The target is a carboxylesterase type B domain-containing protein from Actinomycetes.

Target sequence: MVDAPLGGLDLRTSTRFDPLLGLSAFSLVLDRQPAEAVADGAGAEVALIVGTNTEEGNLYLAPQGRMATTTDDDVHDVAARVHADPAALVARYRARHPRASPGELCSAIMGDALFGEGSRRLAEAHAAHGRGPTYTYEFAWRSSAVDGSLGAAHAVELPYVFDRLDLPALRGPRGLLGPAEPSEALAECMHGAWVRFARSGDPGWAPPETRRFTGQE

Starting minibinder sequence: GDDDDSFSFYIPEFELYVDPDNPNRLILEVTLFLYDSNGDDSSLRPIAVLRLVWDLDDNDIRTE

In silico complex, binder last:
């Protein structure tokens, strides 16, 4: 009953369908655990693109209406699943986000545990050991889904990267893109960057800059 | 509440593979599933498929 978004899921693997353990959907896939492989020098000769969405964890709360109903006890329970000292972890997140609601704190803790920490470690390891450039990005376009509470959640970037804003299943009050018109300009920029990277190894920005995708290009 | 244990969320499933009908085509495919749980029942259904197709001969990439 209480293992809703995190119940039954192994936080080390995020989901059983995600081949990029602890990373965003379009991080480079290596022949073993990505952070471990890069730390050993695997992939050191290739270019890497890696980043995160600003509100990754909202995916696991907003669809159930839990952004508003999450309690301080719920935040502690999530922290206990990812950290040996959950009170210390919660205090650290509260200091970093002093105006965040419990739902927002819970989302931040889950998002970092599932995606943010692994992505940062991979980017850092590749930058330290790689002979190819490390390109970082942040996806910050906020979906209007679920009365605006979905935001820049995990998976919201996928229609933009794939340039498929047209799919009816992804539109509407509960679709990933939400009921408001999505940004065609953002899709052009983000999809174009991924295509350019795939063709040439250069997505159109330069390290150490982190490219922000906001929908205000 | 007693019915508040229902939930839903999206699960992306990624696959990168060579087109079985054309060895020079590399396909990155994402299937988005909607997972619904309602107490004693749950479902996982595909709601969208996103594809990038890379033609290695032409170095051309397109969506499908």
């Amino acid at each position: 009953m209480v293992d809703a978004p995190l119940g039954g899921l192994d936080l080390r693997t995020s989901t059983r369908f995600d081949p990029l353990l602890g990373l965003s959907a379009f991080s480079l896939v290596l022949d073993r655990q990505p952070a471990e492989a890069v730390a050993d020098g695997a992939g050191a000769e290739v270019a890497l693109i890696v980043g995160t969405n600003t509100e990754e964890g909202n995916l696991y709360l907003a669809p159930q209406g839990r952004m508003a109903t999450t309690t301080d006890d719920d935040v502690h329970d999530v922290a206990a699943r990812v950290h040996a000292d959950p009170a210390a972890l919660v205090a650290r997140y509260r200091a970093r986000h002093p105006r965040a609601s419990p739902g927002e704190l819970c989302s931040a803790i889950m998002g970092d545990a599932l995606f943010g920490e692994g992505s940062r470690r991979l980017a850092e390891a590749h930058a330290a050991h790689g002979r190819g450039p490390t390109y970082t990005y942040e996806f910050a376009w906020r979906s209007s889904a679920v009365d605006g509470s979905l935001g820049a959640a995990h998976a919201v970037e996928l229609p933009y990267v794939f340039d498929r804003l047209d799919l009816p299943a992804l539109r509407g009050p509960r679709g990933l893109l939400g009921p408001a018109e999505p940004s065609e300009a953002l899709a052009e920029c983000m999809h174009g960057a991924w295509v350019r990277f795939a063709r040439s190894g250069d997505p159109g920005w330069a390290p150490p800059e982190t490219r922000r995708f906001t929908g205000q290009e | 509440g007693d019915d508040d244990d229902s939930f839903s969320f999206y699960i992306p499933e990624f696959e990168l593979y060579v087109d079985p009908d054309n060895p020079n085509r590399l396909i990155l495919e994402v299937t988005l599933f909607l997972y619904d749980s309602n107490g004693d029942d749950s479902s996982l259904r595909p709601i969208a498929v996103l594809r990038l197709v890379w033609d290695l001969d032409d170095n051309d990439i397109r969506t499908e």

Nothing here is measured experimentally: the structures and the effects on binding are all computational predictions.

The first mutant combines F7V and E15K in the binder's first strand with W54Y in its third. F7 rests against target Q64 and W54 against target A198, while E15 has no lasting contact. As far as predicted binding goes, the combination is neutral, and the starting design remains the current lead. V7 and Y54 only graze their partners, which suggests that neither original contact is essential in this setting.

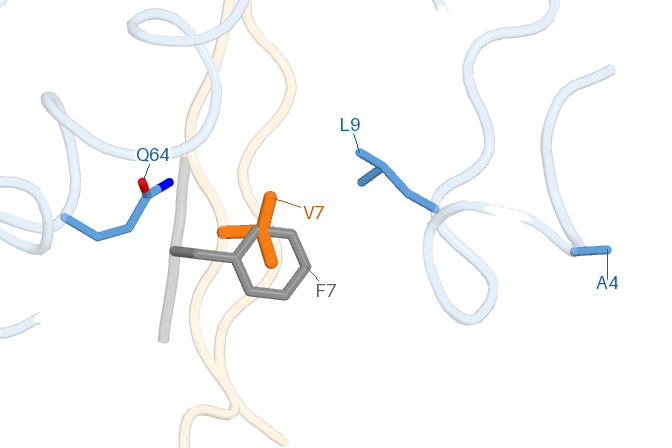
F7V beside target A4, L9 and Q64, with the old side chain in gray, the new one in orange and target residues in blue. Only one of the repeated predictions is pictured each time, with dashes for its possible hydrogen bonds; the description keeps to bonds found in a majority of the models.

N59E alters the binder's fourth strand, where N59 lies against target R199 and forms hydrogen bonds with it that involve both backbones. The mutant's predicted affinity sinks far below that of the current lead. No reliable pose emerges, but the longer, charged glutamate lacks asparagine's side-chain donor and may therefore suit the target backbone poorly, despite the nearby arginine.

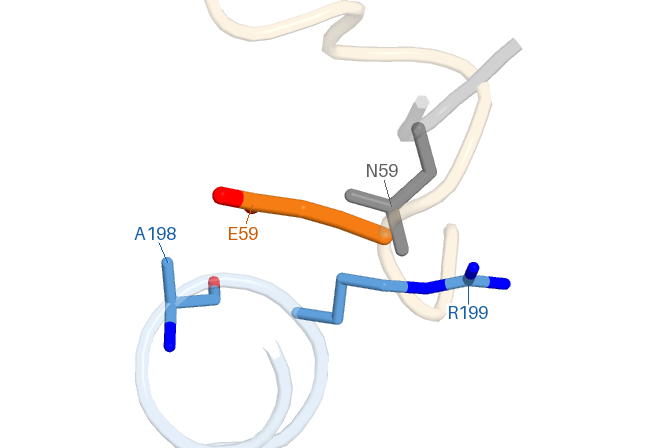
N59E laid onto the earlier design's pose, with target A198 and R199.

F9E and V49L change the binder's first and third strands. F9 sits against target Y60, whereas V49 only brushes target R164 and L167. In the prediction, the change seems to hurt greatly. The binder cannot be placed with confidence; putting a charge where two aromatic rings met is a plausible cause, although V49L may contribute.

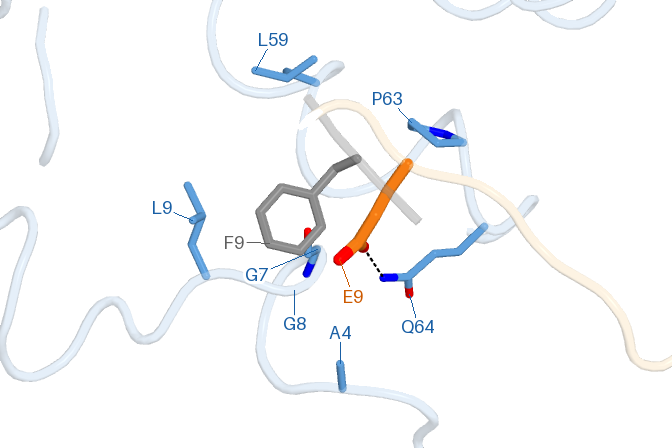
F9E with nearby target residues, including L59, P63 and Q64.

The next mutant carries Y10M, L52V and E64D. Binder Y10 contacts target L59 and L176 and hydrogen-bonds to the R174 backbone; L52, in the third strand, meets target F162; and the backbone of the terminal E64 bonds to target R164. Against the current lead, the computed outcome is negative for binding. The binder adopts a different pose, with M10 among target L158, P159, R164 and L170, V52 just reaching target A198, and D64 disengaged. Trimming side chains at several contact points probably leaves too little to hold the original orientation.

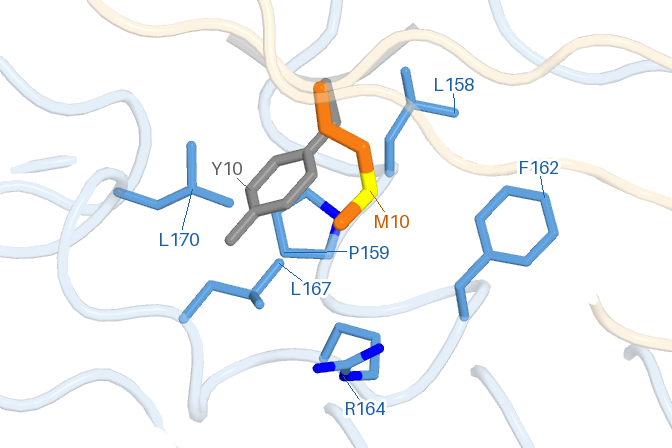
Y10M with the old binder laid onto the new pose, near target L158, P159, R164 and L170.

E64T alone replaces the fourth-strand glutamate whose backbone bonds to target R164. Predicted binding holds, and the substitution is not adopted. T64 makes the same bond, as is reasonable for an interaction that uses the main chain.

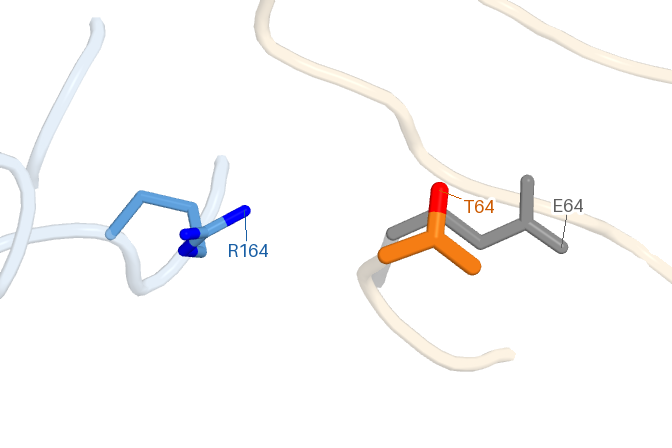
E64T beside target R164.

L50F and R51V are neighbors in the binder's third strand. L50 nestles among target L158, F162 and R164, while R51 has only a glancing contact with F162. For binding to the target, the pair is predicted to be detrimental. The resulting pose is uncertain. A rigid phenyl ring may fit the leucine's site badly, but its effect cannot be separated from the loss of the arginine.

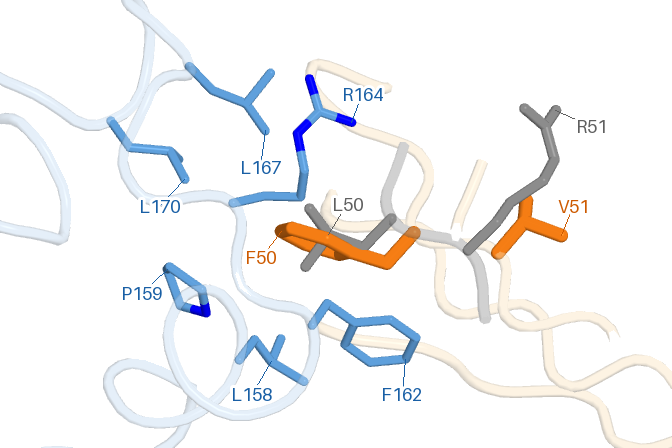
L50F and R51V with target L158, P159, F162 and R164.

V30L, L52Y and E64D are tried together. V30, in the binder's second strand, and L52 both press on target F162, and E64 supplies the backbone bond to target R164. This mutant's computed affinity falls well below that of the current lead, and it has no dependable pose. Enlarging two side chains that share one target ring could crowd it.

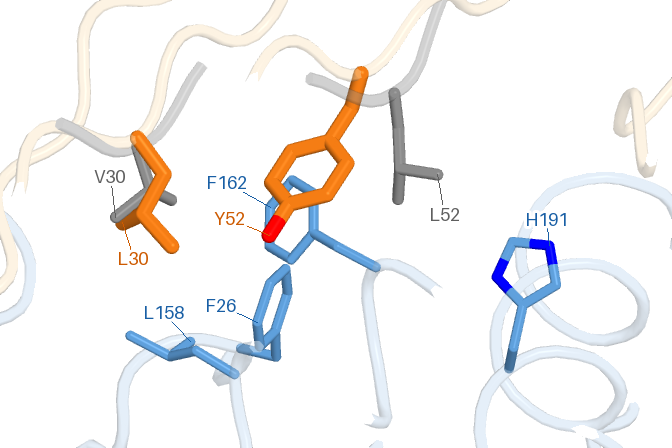
L52Y and V30L laid onto the earlier design's pose, with target F26, L158, F162 and H191.

I11W and A48L replace a first-strand residue that touches target F17 and a third-strand residue that touches target L170. The modelled change appears to hurt badly. The new contacts cannot be assigned reliably, though both substitutions add bulk and either might exceed the available room.

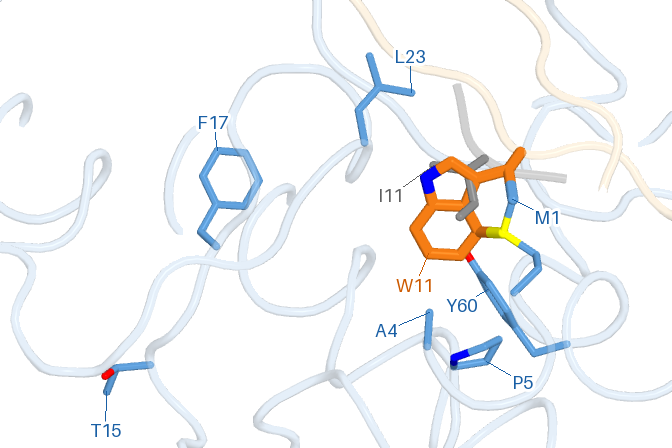
I11W among target residues including P5, F17, L23 and Y60.

S8T and R51M affect marginal contacts: S8, in the binder's first strand, skims target P63 and R174, and R51 skims target F162. Compared with the current lead, the computed result is unfavorable for binding. No convincing pose is found, and such light original contacts do not explain the decline.

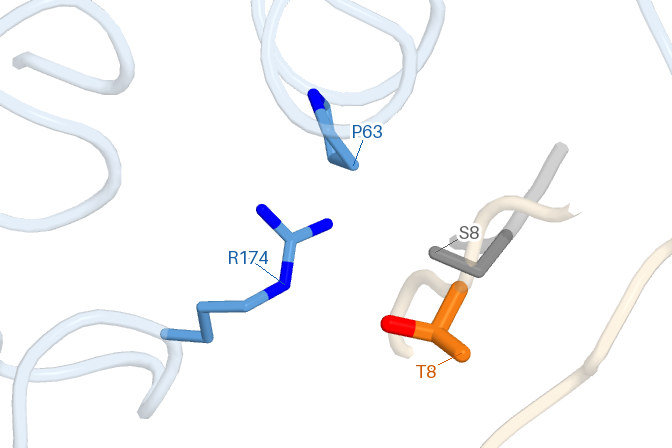
S8T beside target P63 and R174.

I61W falls in the binder's fourth strand, where the isoleucine lies along V195, A198 and R199 of a target helix. Binding is predicted to worsen. The placement of the binder becomes uncertain, perhaps because the broad indole cannot settle on a surface that accommodates a compact, branched side chain.

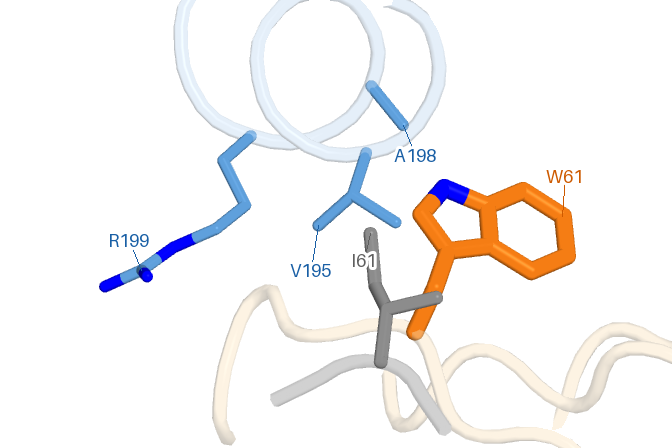
I61W with target V195, A198 and R199.

L50M exchanges the third-strand leucine that sits among target L158, F162 and R164. As far as modelled binding goes, the substitution is beneficial, and this mutant becomes the current lead. M50 retains those partners and also reaches target P159 and L167. Being unbranched and flexible, methionine probably extends into space that leucine leaves empty, without the rigid width of the phenylalanine tried earlier.

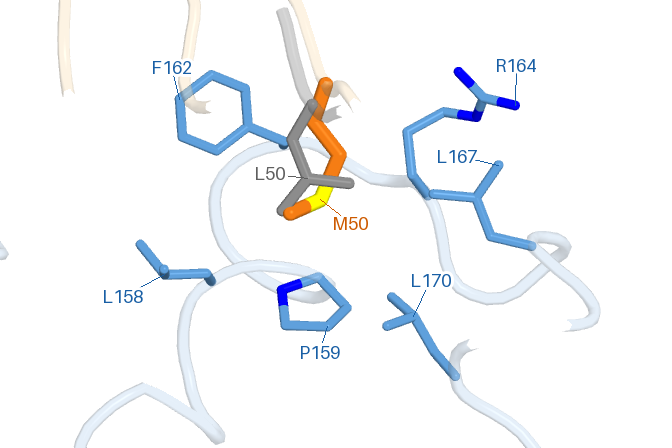
L50M with target L158, P159, F162, R164 and L167.

V30Q and A48S put polar groups where binder V30 meets target F162 and binder A48 meets target L170. The expected affinity drops far below that of the current lead. There is no trustworthy pose to inspect, but burying an amide or hydroxyl against nonpolar side chains would sacrifice hydrogen bonds to water with little in return.

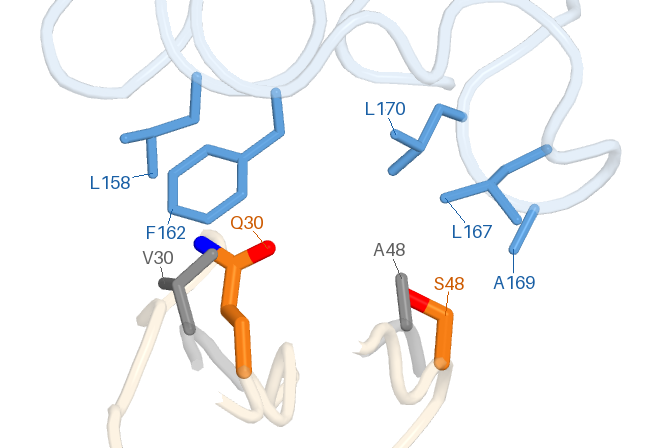
V30Q and A48S laid onto the earlier design's pose, near target L158, F162 and L170.

W54Y and I61V both face the target helix, where binder W54 contacts target A198 and binder I61 spans target V195, A198 and R199. The change seems to hurt predicted binding severely. The pose shifts: Y54 scarcely reaches A198, V61 keeps only V195, and binder N59 loses its backbone bond to R199. Since W54Y is tolerated in the first mutant, the likelier cause is the shorter residue at 61, alone or together with the smaller ring at 54.

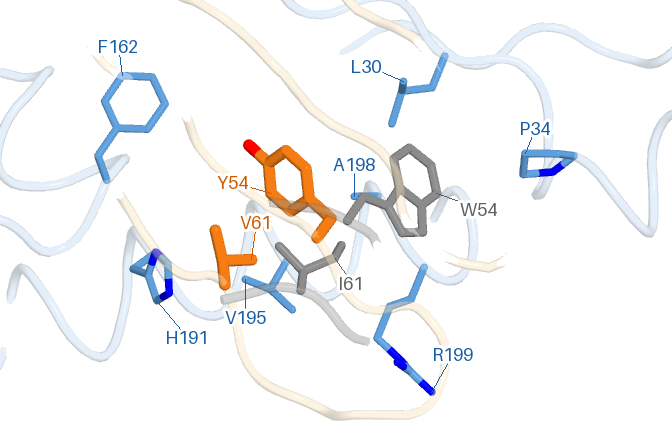
I61V and W54Y with target residues including V195, A198 and R199.

V30N, on its own, replaces the second-strand valine that lies against target F162. Relative to the current lead, the computed outcome is negative for binding. N30 still touches F162, and binder P12 gains a contact with target H154. The penalty therefore probably reflects chemistry, with a polar amide making a poorer partner for the ring than valine.

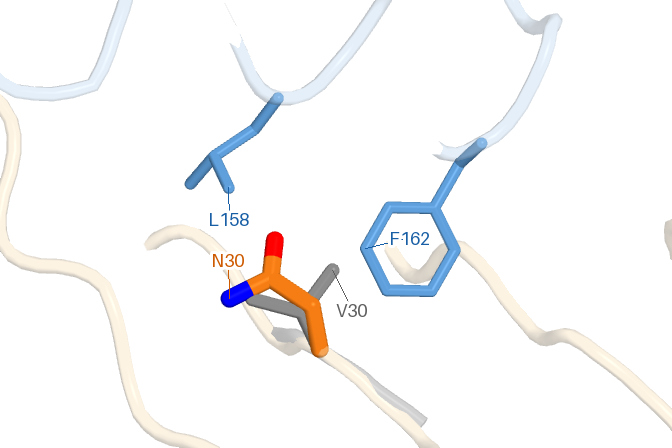
V30N beside target L158 and F162.

D2P, in the binder's N-terminal loop, is paired with V18R in its first strand; neither original residue contacts the target consistently. Predicted binding improves, and both substitutions join L50M in the current lead. P2 and R18 likewise make no stable contact, while the pose shifts and binder F14 loses a contact with target A25. The contacts do not account for the gain, and neither substitution can be credited alone.

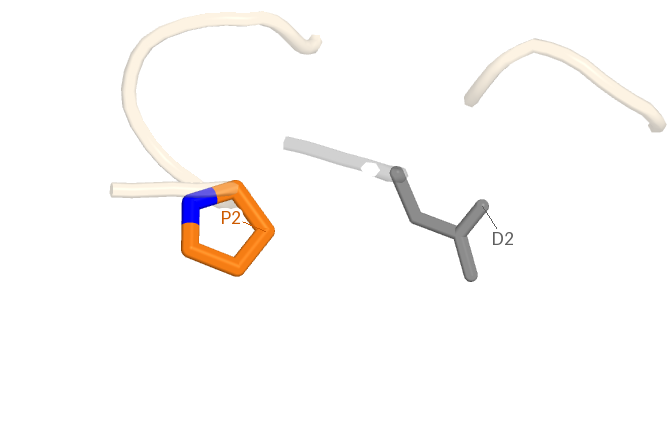
D2P with the old binder laid onto the new pose and no target residue near enough to draw.

F7V, Y10F and T63S come next. In the current lead, F7 rests on target Q64, Y10 on target L176, and T63, in the fourth strand, hydrogen-bonds to the backbone of target F162. For target binding, the set is predicted to be beneficial, and all three are carried forward. F10 engages target L59 as well as L176, and S63 preserves the hydrogen bond. V7 only grazes Q64, but the backbone of binder S8 now bonds to that residue, while binder L32 loses touch with target L170. A fully nonpolar ring between two leucines and the added bond may both help, although no mutant separates their effects.

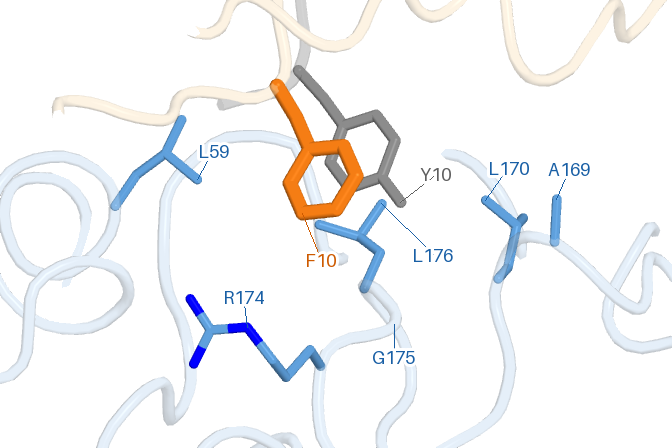
Y10F with target residues including L59, R174 and L176.

F9M replaces a first-strand ring that now lies against target P5 and Y60. The mutant's predicted affinity stays about level with the current lead, which is retained. The pose shifts, and M9 makes only faint contact with target L59, Y60 and Q64. This position may accept another nonpolar residue more readily than the charge tried earlier.

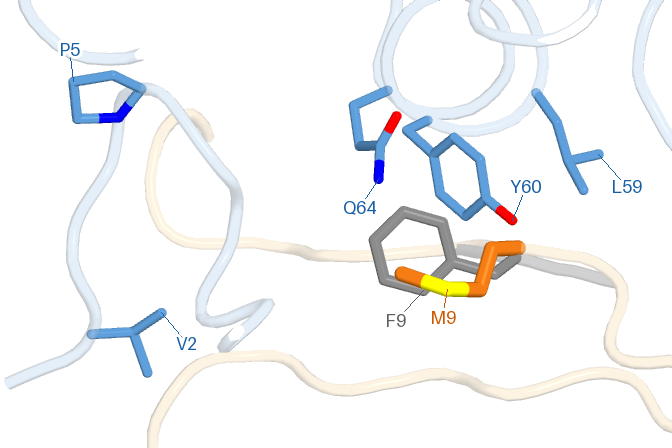
F9M with target P5, L59, Y60 and Q64.

V53I is combined with E64T. V53, in the binder's third strand, has no persistent target contact, and E64 bonds through its backbone to target R164. The change seems to do nothing to computed binding and is not kept. I53 remains uninvolved and T64 maintains the bond, consistent with neither side chain contributing much.

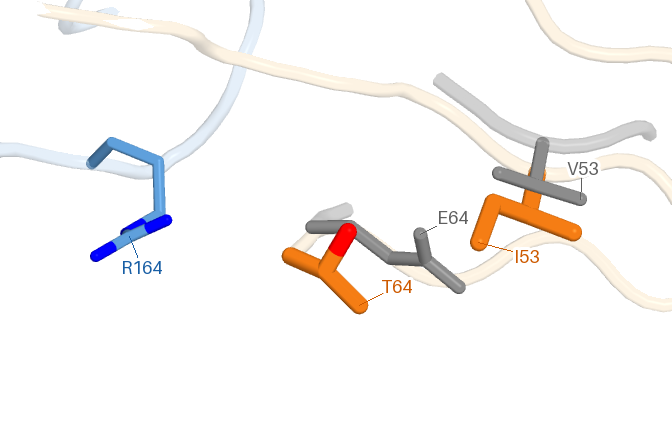
E64T and V53I with target R164.

The best design overall carries D2P, F7V, Y10F, V18R, L50M and T63S. It is predicted to bind far better than the starting design, and its interface is modelled with confidence.

Final sequence: GPDDDSVSFFIPEFELYRDPDNPNRLILEVTLFLYDSNGDDSSLRPIAVMRLVWDLDDNDIRSE

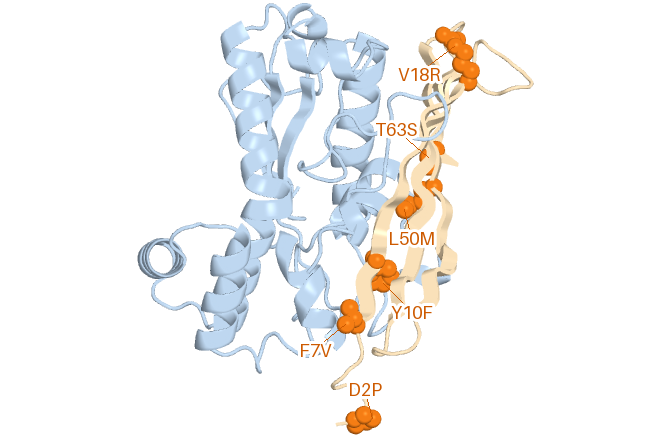
The whole final complex, with the target in pale blue, the binder in pale orange and side chains that differ from the start as orange spheres.

The predictions favor a binder whose strands present a closely fitted nonpolar surface to target F162 and its neighbors. Binder L28, V30, M50 and L52 gather around that ring, with flexible methionine preferred at 50, while binder F14 covers target F26 and L158. In the first strand, the favored design sets F10 against target L59 and L176, keeps a nonpolar residue at 9, and pairs E13 with target R16 in a salt bridge. At the target helix bearing V195, A198 and R199, the predictions favor isoleucine at binder position 61 and asparagine at 59, with W54 alongside. A small hydroxyl side chain at 63 bonds to the target F162 backbone, whereas position 64 acts through its own backbone and accepts glutamate or threonine.

The clearest things to avoid, according to the predictions, are a polar amide at binder position 30, glutamate at 59 and tryptophan at 61. Less certainly, because the evidence comes from combined substitutions, they also disfavor a negative charge at 9, a shorter side chain at 61, and bulky replacements at 11, 30, 48, 50 and 52.